Researcher: We start from a 76-residue minibinder against an HMA domain-containing protein from a Deltaproteobacteria bacterium.

The target is: MVALNGHKQASKAEIGFETFPCEPCATEAGKLLQSLQGMIQITFDPAVERLAVFFDPKGVKIPSILATLQSFGLKPKVVSIASPIDQAAQQ

The starting design is: NKKKSEESFEEIKEEVIKEAKEIVEKFKDELDVEDLIELAKFEVNQELRDNKIDKEEAEIIIKKVEKIIKELAKRR

The two are predicted to dock like this:
């Protein structure tokens, strides 16, 4: 009876910036990103100047994440993308 | 502060094409062709927002990058 619908899959992207946002800017940008449907987890790491996002690729796409950051005034660039298939669901 | 239109455009185009090739090589196993193209278009649109290129120039670069990415994706 129940269809084996795919559970949402989590992808991970690491995003760098031309100029890494200051802490208040990173906090506000993170709130905007968290409001995107499909966003699972967001981590700004100033030590390596990276933003890590875990998201459902069926709910939000990387270009939308970048566009959100850009509309906030940042200049993001994707550094890495991983599909942690079967793995990162329970971080 | 001057910007030589054609020389600056060609430099920007070459840089974006280089980055598009790097995007494909690095992310081809994680993203399909359409997503790769959208990432490259984001880069071009950023140059447009920075007024380094105009809208017509951005369209030209996007078309070139799209073709390159599709061709590179076939090589898997």
């Amino acid at each position: 009876m129940v269809a084996l619908n795919g559970h949402k899959q989590a992808s991970k992207a690491e995003i760098g910036f031309e100029t890494f946002p200051c802490e208040p800017c990173a906090t506000e940008a993170g709130k905007l990103l968290q409001s995107l449907q499909g966003m699972i987890q967001i981590t700004f790491d100033p030590a390596v100047e990276r933003l890590a996002v875990f998201f459902d690729p069926k709910g939000v796409k990387i270009p939308s994440i970048l566009a959100t950051l850009q509309s906030f005034g940042l200049k993001p660039k994707v550094v890495s993308i991983a599909s942690p298939i079967d793995q990162a669901a329970q971080q | 502060n001057k910007k030589k239109s054609e020389e600056s455009f060609e430099e920007i185009k070459e840089e974006v094409i280089k980055e598009a090739k790097e995007i494909v090589e690095k992310f081809k196993d994680e993203l399909d062709v359409e997503d790769l193209i959208e990432l490259a278009k984001f880069e071009v649109n950023q140059e447009l927002r920075d007024n380094k290129i105009d809208k017509e120039e951005a369209e030209i670069i996007i078309k070139k990058v799209e073709k390159i990415i599709k061709e590179l994706a076939k090589r898997r």

How does it sit?

Modeller: The structures and outcomes here are all model predictions, plausible but untested by experiment. The binder's first helix lies along a target strand: Glu19 pairs with target Lys77, Lys26 hydrogen-bonds to the Val79 backbone, and Phe27 rests on Val78, Ser80 and Ile81. Glu30 and Leu31, in the following loop, also cover Ile81.

On the binder's second helix, Glu38 meets target Pro63, and Phe42 lies against Leu66, Gln70 and Pro76. Gln46 and Arg49 reach target Gln70, and Asp50 forms a salt bridge with Lys75.

Researcher: What does Leu39Ile/Phe42Tyr do, on the second helix?

Modeller: The predicted effect is neutral. Leu39 only grazes the target, whereas Ile39 settles against target Leu66. Tyr42 keeps the phenylalanine's contacts and adds a hydrogen bond to the target's Pro76 backbone. These additions bring no net gain, so the starting design stays.

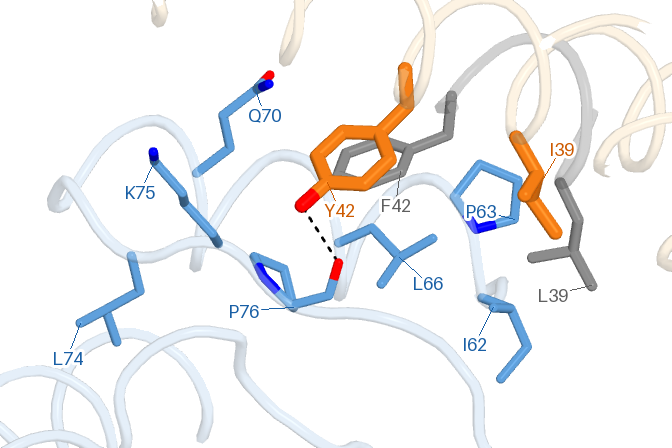
Leu39Ile/Phe42Tyr near target Leu66, Gln70 and Pro76, with old side chains gray, new ones orange and target residues blue. These views use one predicted model apiece and draw its polar contacts as dashes; the text goes by what most predictions agree on, which may be fewer bonds.

Researcher: And Phe27Gln, on the first helix?

Modeller: Its predicted effect is negative, and the binder no longer has a reliable placement. The ring covers target Val78, Ser80 and Ile81, a largely nonpolar patch that a polar amide probably suits poorly.

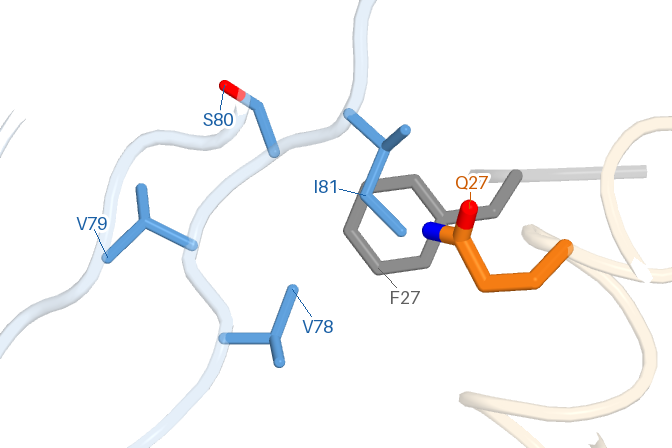
Phe27Gln beside target Val78, Ser80 and Ile81.

Researcher: How does Leu31Val/Leu39Phe fare?

Modeller: The predicted effect is strongly negative, with no dependable binding arrangement. Valine shortens the loop side chain that touches target Ile81, while phenylalanine adds bulk near Leu66 and Val78. This candidate cannot separate the two edits.

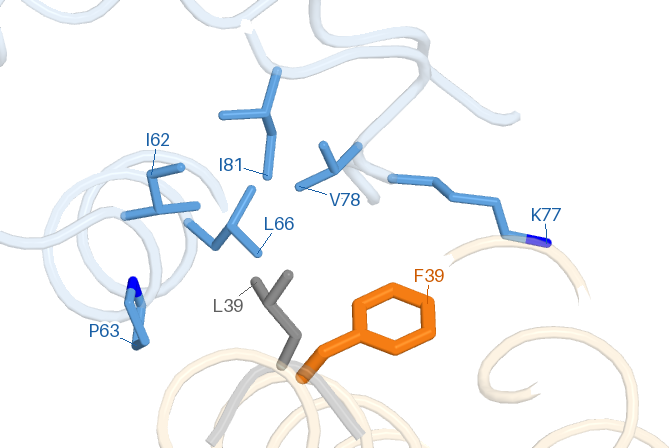
Leu39Phe laid onto the earlier design's pose, near target Leu66 and Val78.

Researcher: What about Glu30His/Leu39Tyr?

Modeller: Here the predicted effect is strongly positive. His30 lies against target Ile81, as the glutamate does, but also hydrogen-bonds to its backbone. Tyr39 turns a glancing contact into packing on target Leu66 and Val78, plus a hydrogen bond to the Val78 backbone. Both plausibly help by combining a ring with a polar group that the strand's backbone can accept.

Elsewhere, binder Leu31 gains target Ile62, Asp35 meets Pro63, and Arg49 bonds to the Gln70 backbone. This becomes the best design so far, and both edits carry forward.

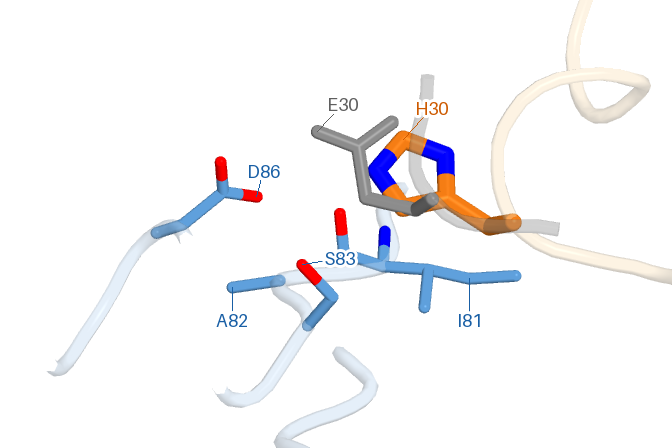
Glu30His beside target Ile81, Ser83 and Asp86.

Researcher: From there, what happens with Tyr39Met?

Modeller: The predicted effect is negative. Methionine still touches target Val78 but gives up Leu66 and the backbone hydrogen bond, and binder Leu31 loses target Ile62. That suggests tyrosine supplies something a flexible, nonpolar chain cannot, so Tyr39 stays.

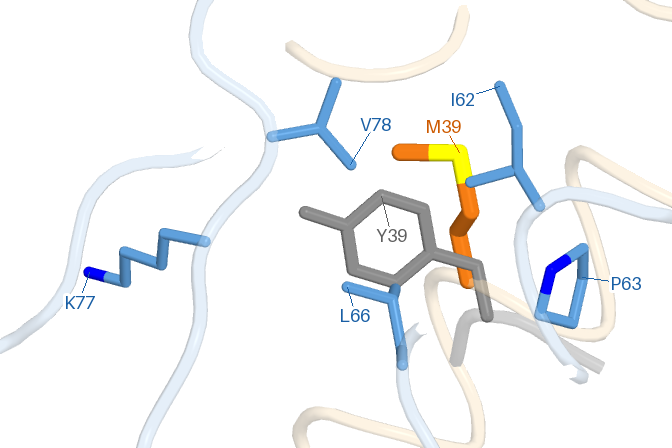
Tyr39Met near target Leu66 and Val78.

Researcher: How about Leu31Tyr/Phe42Leu?

Modeller: The pair has a strongly negative predicted effect, leaving the binder's position uncertain. In the best design so far, Leu31 fits against target Ile62 and Ile81, while Phe42 covers Leu66, Ala67, Gln70 and Pro76. Tyrosine may crowd the first site, or leucine may fit the second poorly.

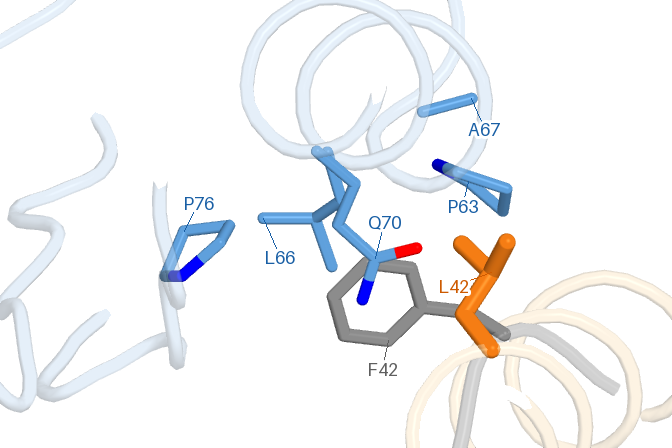
Phe42Leu near target Leu66, Ala67, Gln70 and Pro76.

Researcher: What does Asp50Leu do, further along the second helix?

Modeller: Negative is the predicted effect. Aspartate pairs with the positive charge of target Lys75, whereas uncharged leucine only brushes it. Binder Arg49 also loses its bond to the target's Gln70 backbone. The salt bridge seems to help hold this end of the helix.

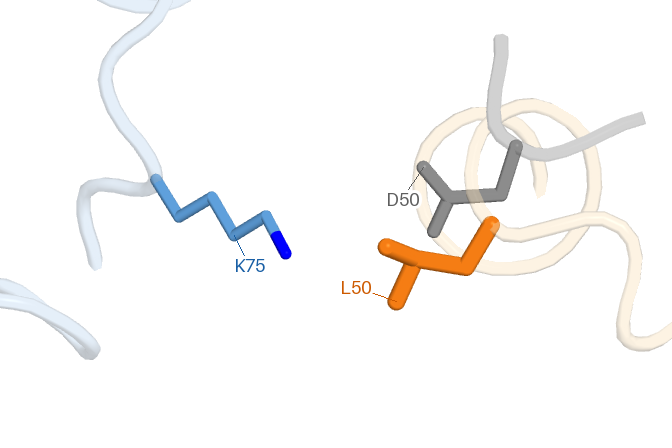
Asp50Leu beside target Lys75.

Researcher: And His30Pro/Glu38Lys?

Modeller: The predicted effect is strongly negative, and the binder sits differently. Position 30 leaves target Ile81, with the proline only skimming Gln70. Position 38 moves from target Pro63 to Val78, where lysine packs and hydrogen-bonds to the backbone. Proline cannot donate a hydrogen bond and lysine reverses a charge, so either could drive the shift. The new bond accompanies a poorer complex overall.

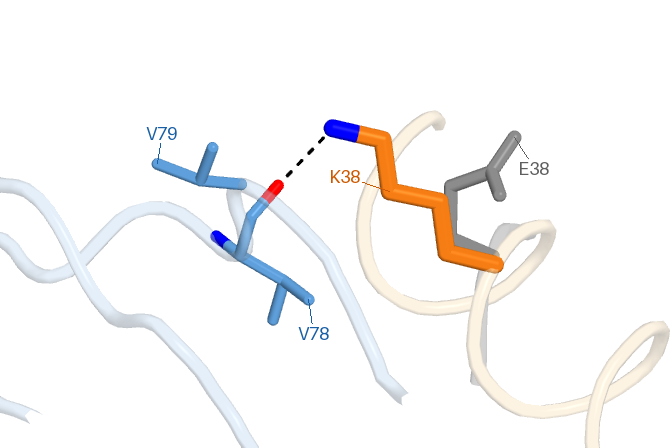
Glu38Lys near target Val78 and Val79, with the old binder laid onto the new pose.

Researcher: What is the result of Leu31Trp?

Modeller: A strongly negative predicted effect, with no trustworthy pose. Tryptophan is hydrophobic too, but its broad, rigid rings probably cannot fit where leucine meets target Ile62 and Ile81.

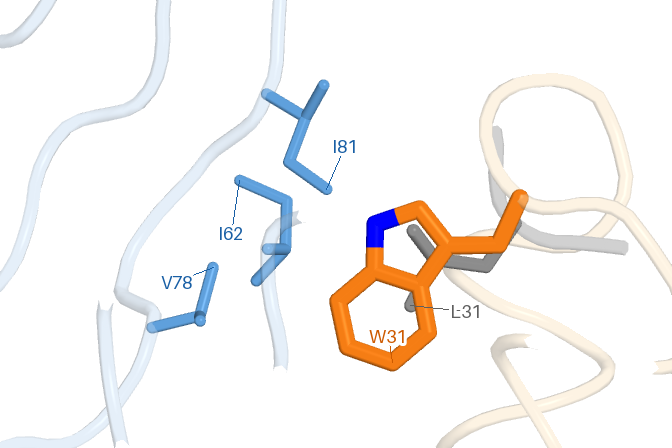
Leu31Trp near target Ile62, Val78 and Ile81.

Researcher: Where does Glu38Ala/Gln46His leave us?

Modeller: With a strongly negative predicted effect. Ala38 still touches target Pro63, and His46 packs against Lys75, which Gln46 only brushes. However, binder His30 and Arg49 lose their bonds to the target backbone at Ile81 and Gln70. Losses so far apart hint at a subtly altered fit, though the local contacts don't explain why.

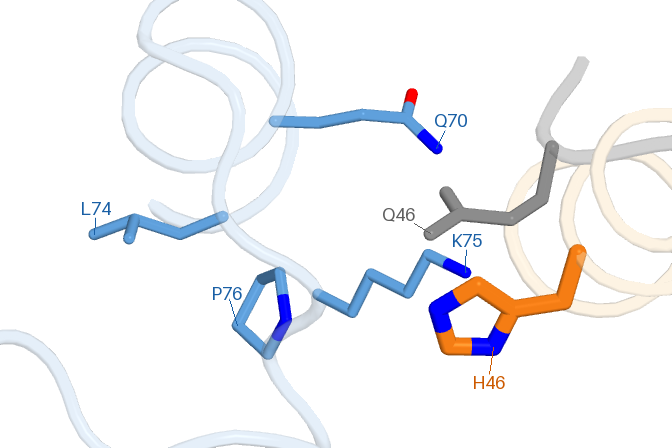
Gln46His near target Gln70, Leu74 and Lys75.

Researcher: What about Asp35Ser/Arg49Ala, both on the second helix?

Modeller: Their predicted effect is strongly negative. Ser35 keeps target Pro63 but loses Lys61, where aspartate offers a complementary charge. Ala49 is too short to reproduce arginine's packing and backbone hydrogen bond at target Gln70. Either loss could matter.

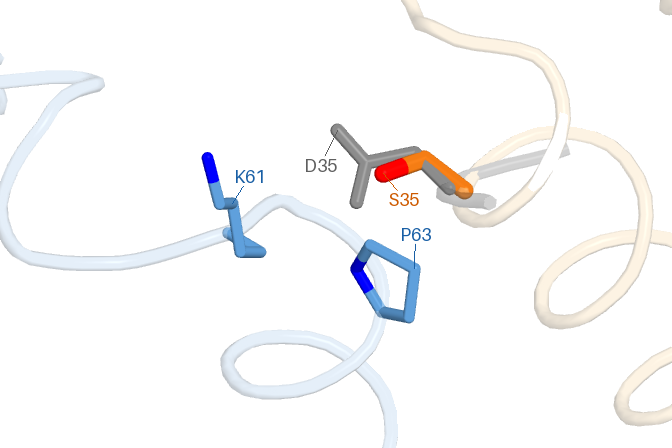
Asp35Ser beside target Lys61 and Pro63.

Researcher: And Gln46Trp/Asp50Trp?

Modeller: The predicted effect comes out strongly negative. Trp46 lies against target Gln70, Leu74 and Lys75, more fully than glutamine does. Trp50, though, gives up the Lys75 salt bridge and finds no lasting partner. Losing that charge pair probably contributes, as with Asp50Leu.

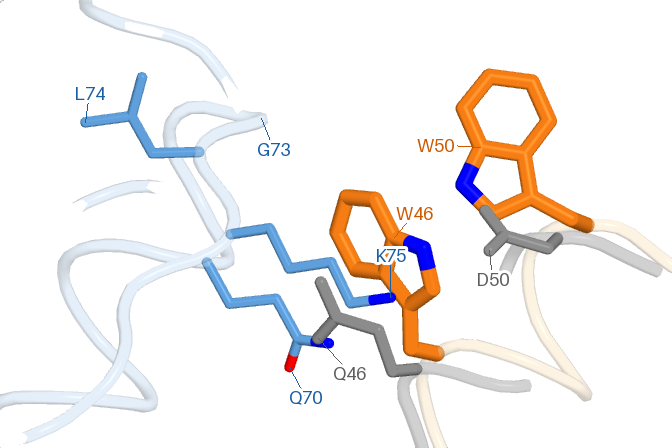
Gln46Trp/Asp50Trp near target Gln70, Leu74 and Lys75.

Researcher: What does Leu31Val do by itself?

Modeller: Alone, it has a strongly negative predicted effect, and no convincing complex emerges. Valine may be too short to span target Ile62 and Ile81, or its branching may disturb the loop. Taken with the tryptophan result, this suggests the site needs leucine's particular size and shape.

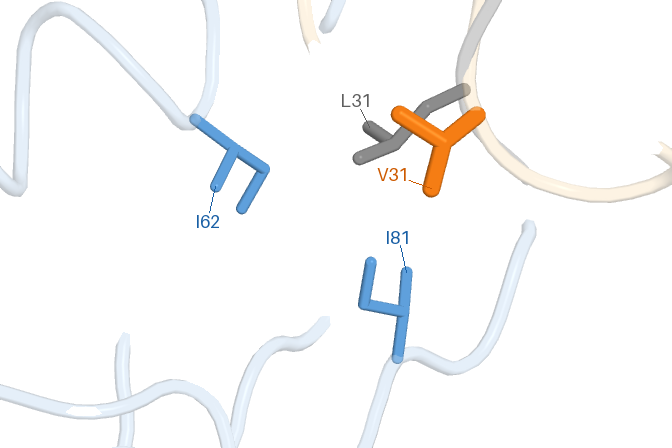
Leu31Val laid onto the earlier design's pose, near target Ile62 and Ile81.

Researcher: How does the loop take His30Phe/Leu31Tyr?

Modeller: The predicted effect is strongly negative, and the binder's placement is unresolved. Phenylalanine's side chain cannot make histidine's hydrogen bond to the target's Ile81 backbone, and tyrosine puts a large ring in leucine's place. Both candidates containing Tyr31 lose a clear pose, but neither isolates that edit.

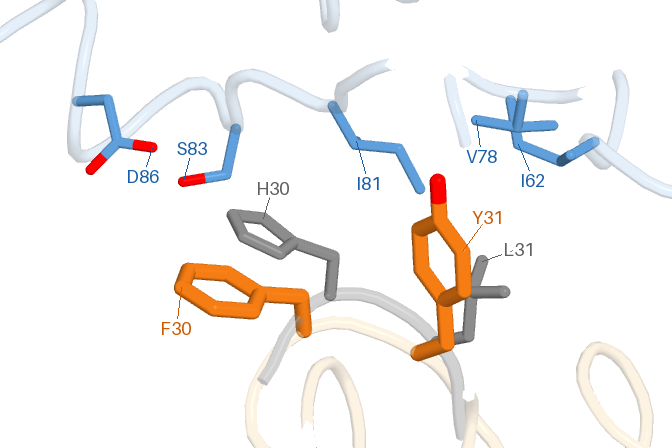
His30Phe/Leu31Tyr laid onto the earlier design's pose, near target Ile62, Ile81 and Asp86.

Researcher: What comes of Lys26Leu/Gln46Asn, one edit on each helix?

Modeller: Together they give a strongly negative predicted effect. Leu26 drops lysine's bond to the target's Val79 backbone and makes no stable contact. Asn46 gains a hydrogen bond to target Gln70, and binder His30 picks up Ala82. Losing the lysine may outweigh those gains, but the edits aren't separated.

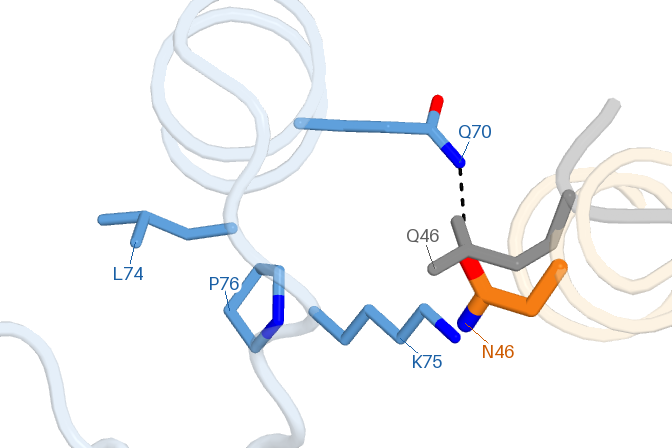
Gln46Asn near target Gln70, Leu74 and Lys75.

Researcher: And Phe42Ile?

Modeller: The predicted effect is positive. Isoleucine keeps target Leu66 and Ala67, trades Pro76 for Pro63, and replaces packing on Gln70 with a hydrogen bond from its own backbone. Binder Gln46 also settles against target Lys75. The compact, branched side chain may let the two helices sit more snugly together. This edit is kept.

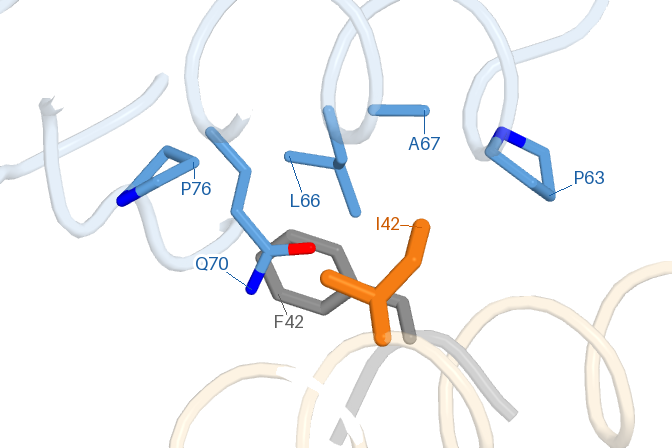
Phe42Ile near target Pro63, Leu66, Ala67 and Gln70.

Researcher: Which design is best overall?

Modeller: The one carrying Glu30His/Leu39Tyr/Phe42Ile. It is predicted to be far better than the start, with a confidently modelled interface.

Its sequence is: NKKKSEESFEEIKEEVIKEAKEIVEKFKDHLDVEDLIEYAKIEVNQELRDNKIDKEEAEIIIKKVEKIIKELAKRR

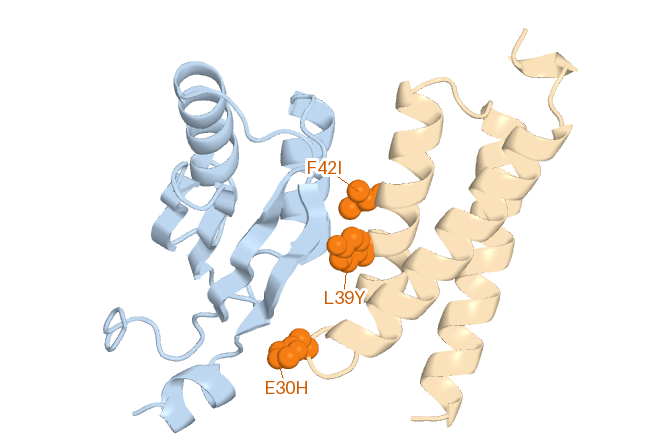
The whole final complex, with the target pale blue, the binder pale orange and side chains that differ from the start as orange spheres.

Researcher: What does this target want from a binder?

Modeller: The predictions favor a well-fitted hydrophobic centre: binder Phe27 over target Val78 and Ile81, Leu31 against Ile62 and Ile81, and a compact Ile42 on Pro63, Leu66 and Ala67. They also favor rings that can hydrogen-bond to the target backbone, with Tyr39 at Val78 and His30 at Ile81. In the final design, that histidine also bonds to target Asp86.

Around the centre, the favored design uses acids against the target's lysines, with Glu19 and Glu43 at Lys77 and Asp50 at Lys75. Its Asn45, Gln46 and Arg49 offer polar partners to target Gln70.

The predictions argue against shrinking or enlarging binder Leu31, putting a polar amide at 27, swapping Tyr39 for methionine, or trading the charge at 50 for hydrophobic bulk. Paired edits also suggest caution about replacing Lys26, Asp35, Glu38 or Arg49, since a local gain can come with losses elsewhere.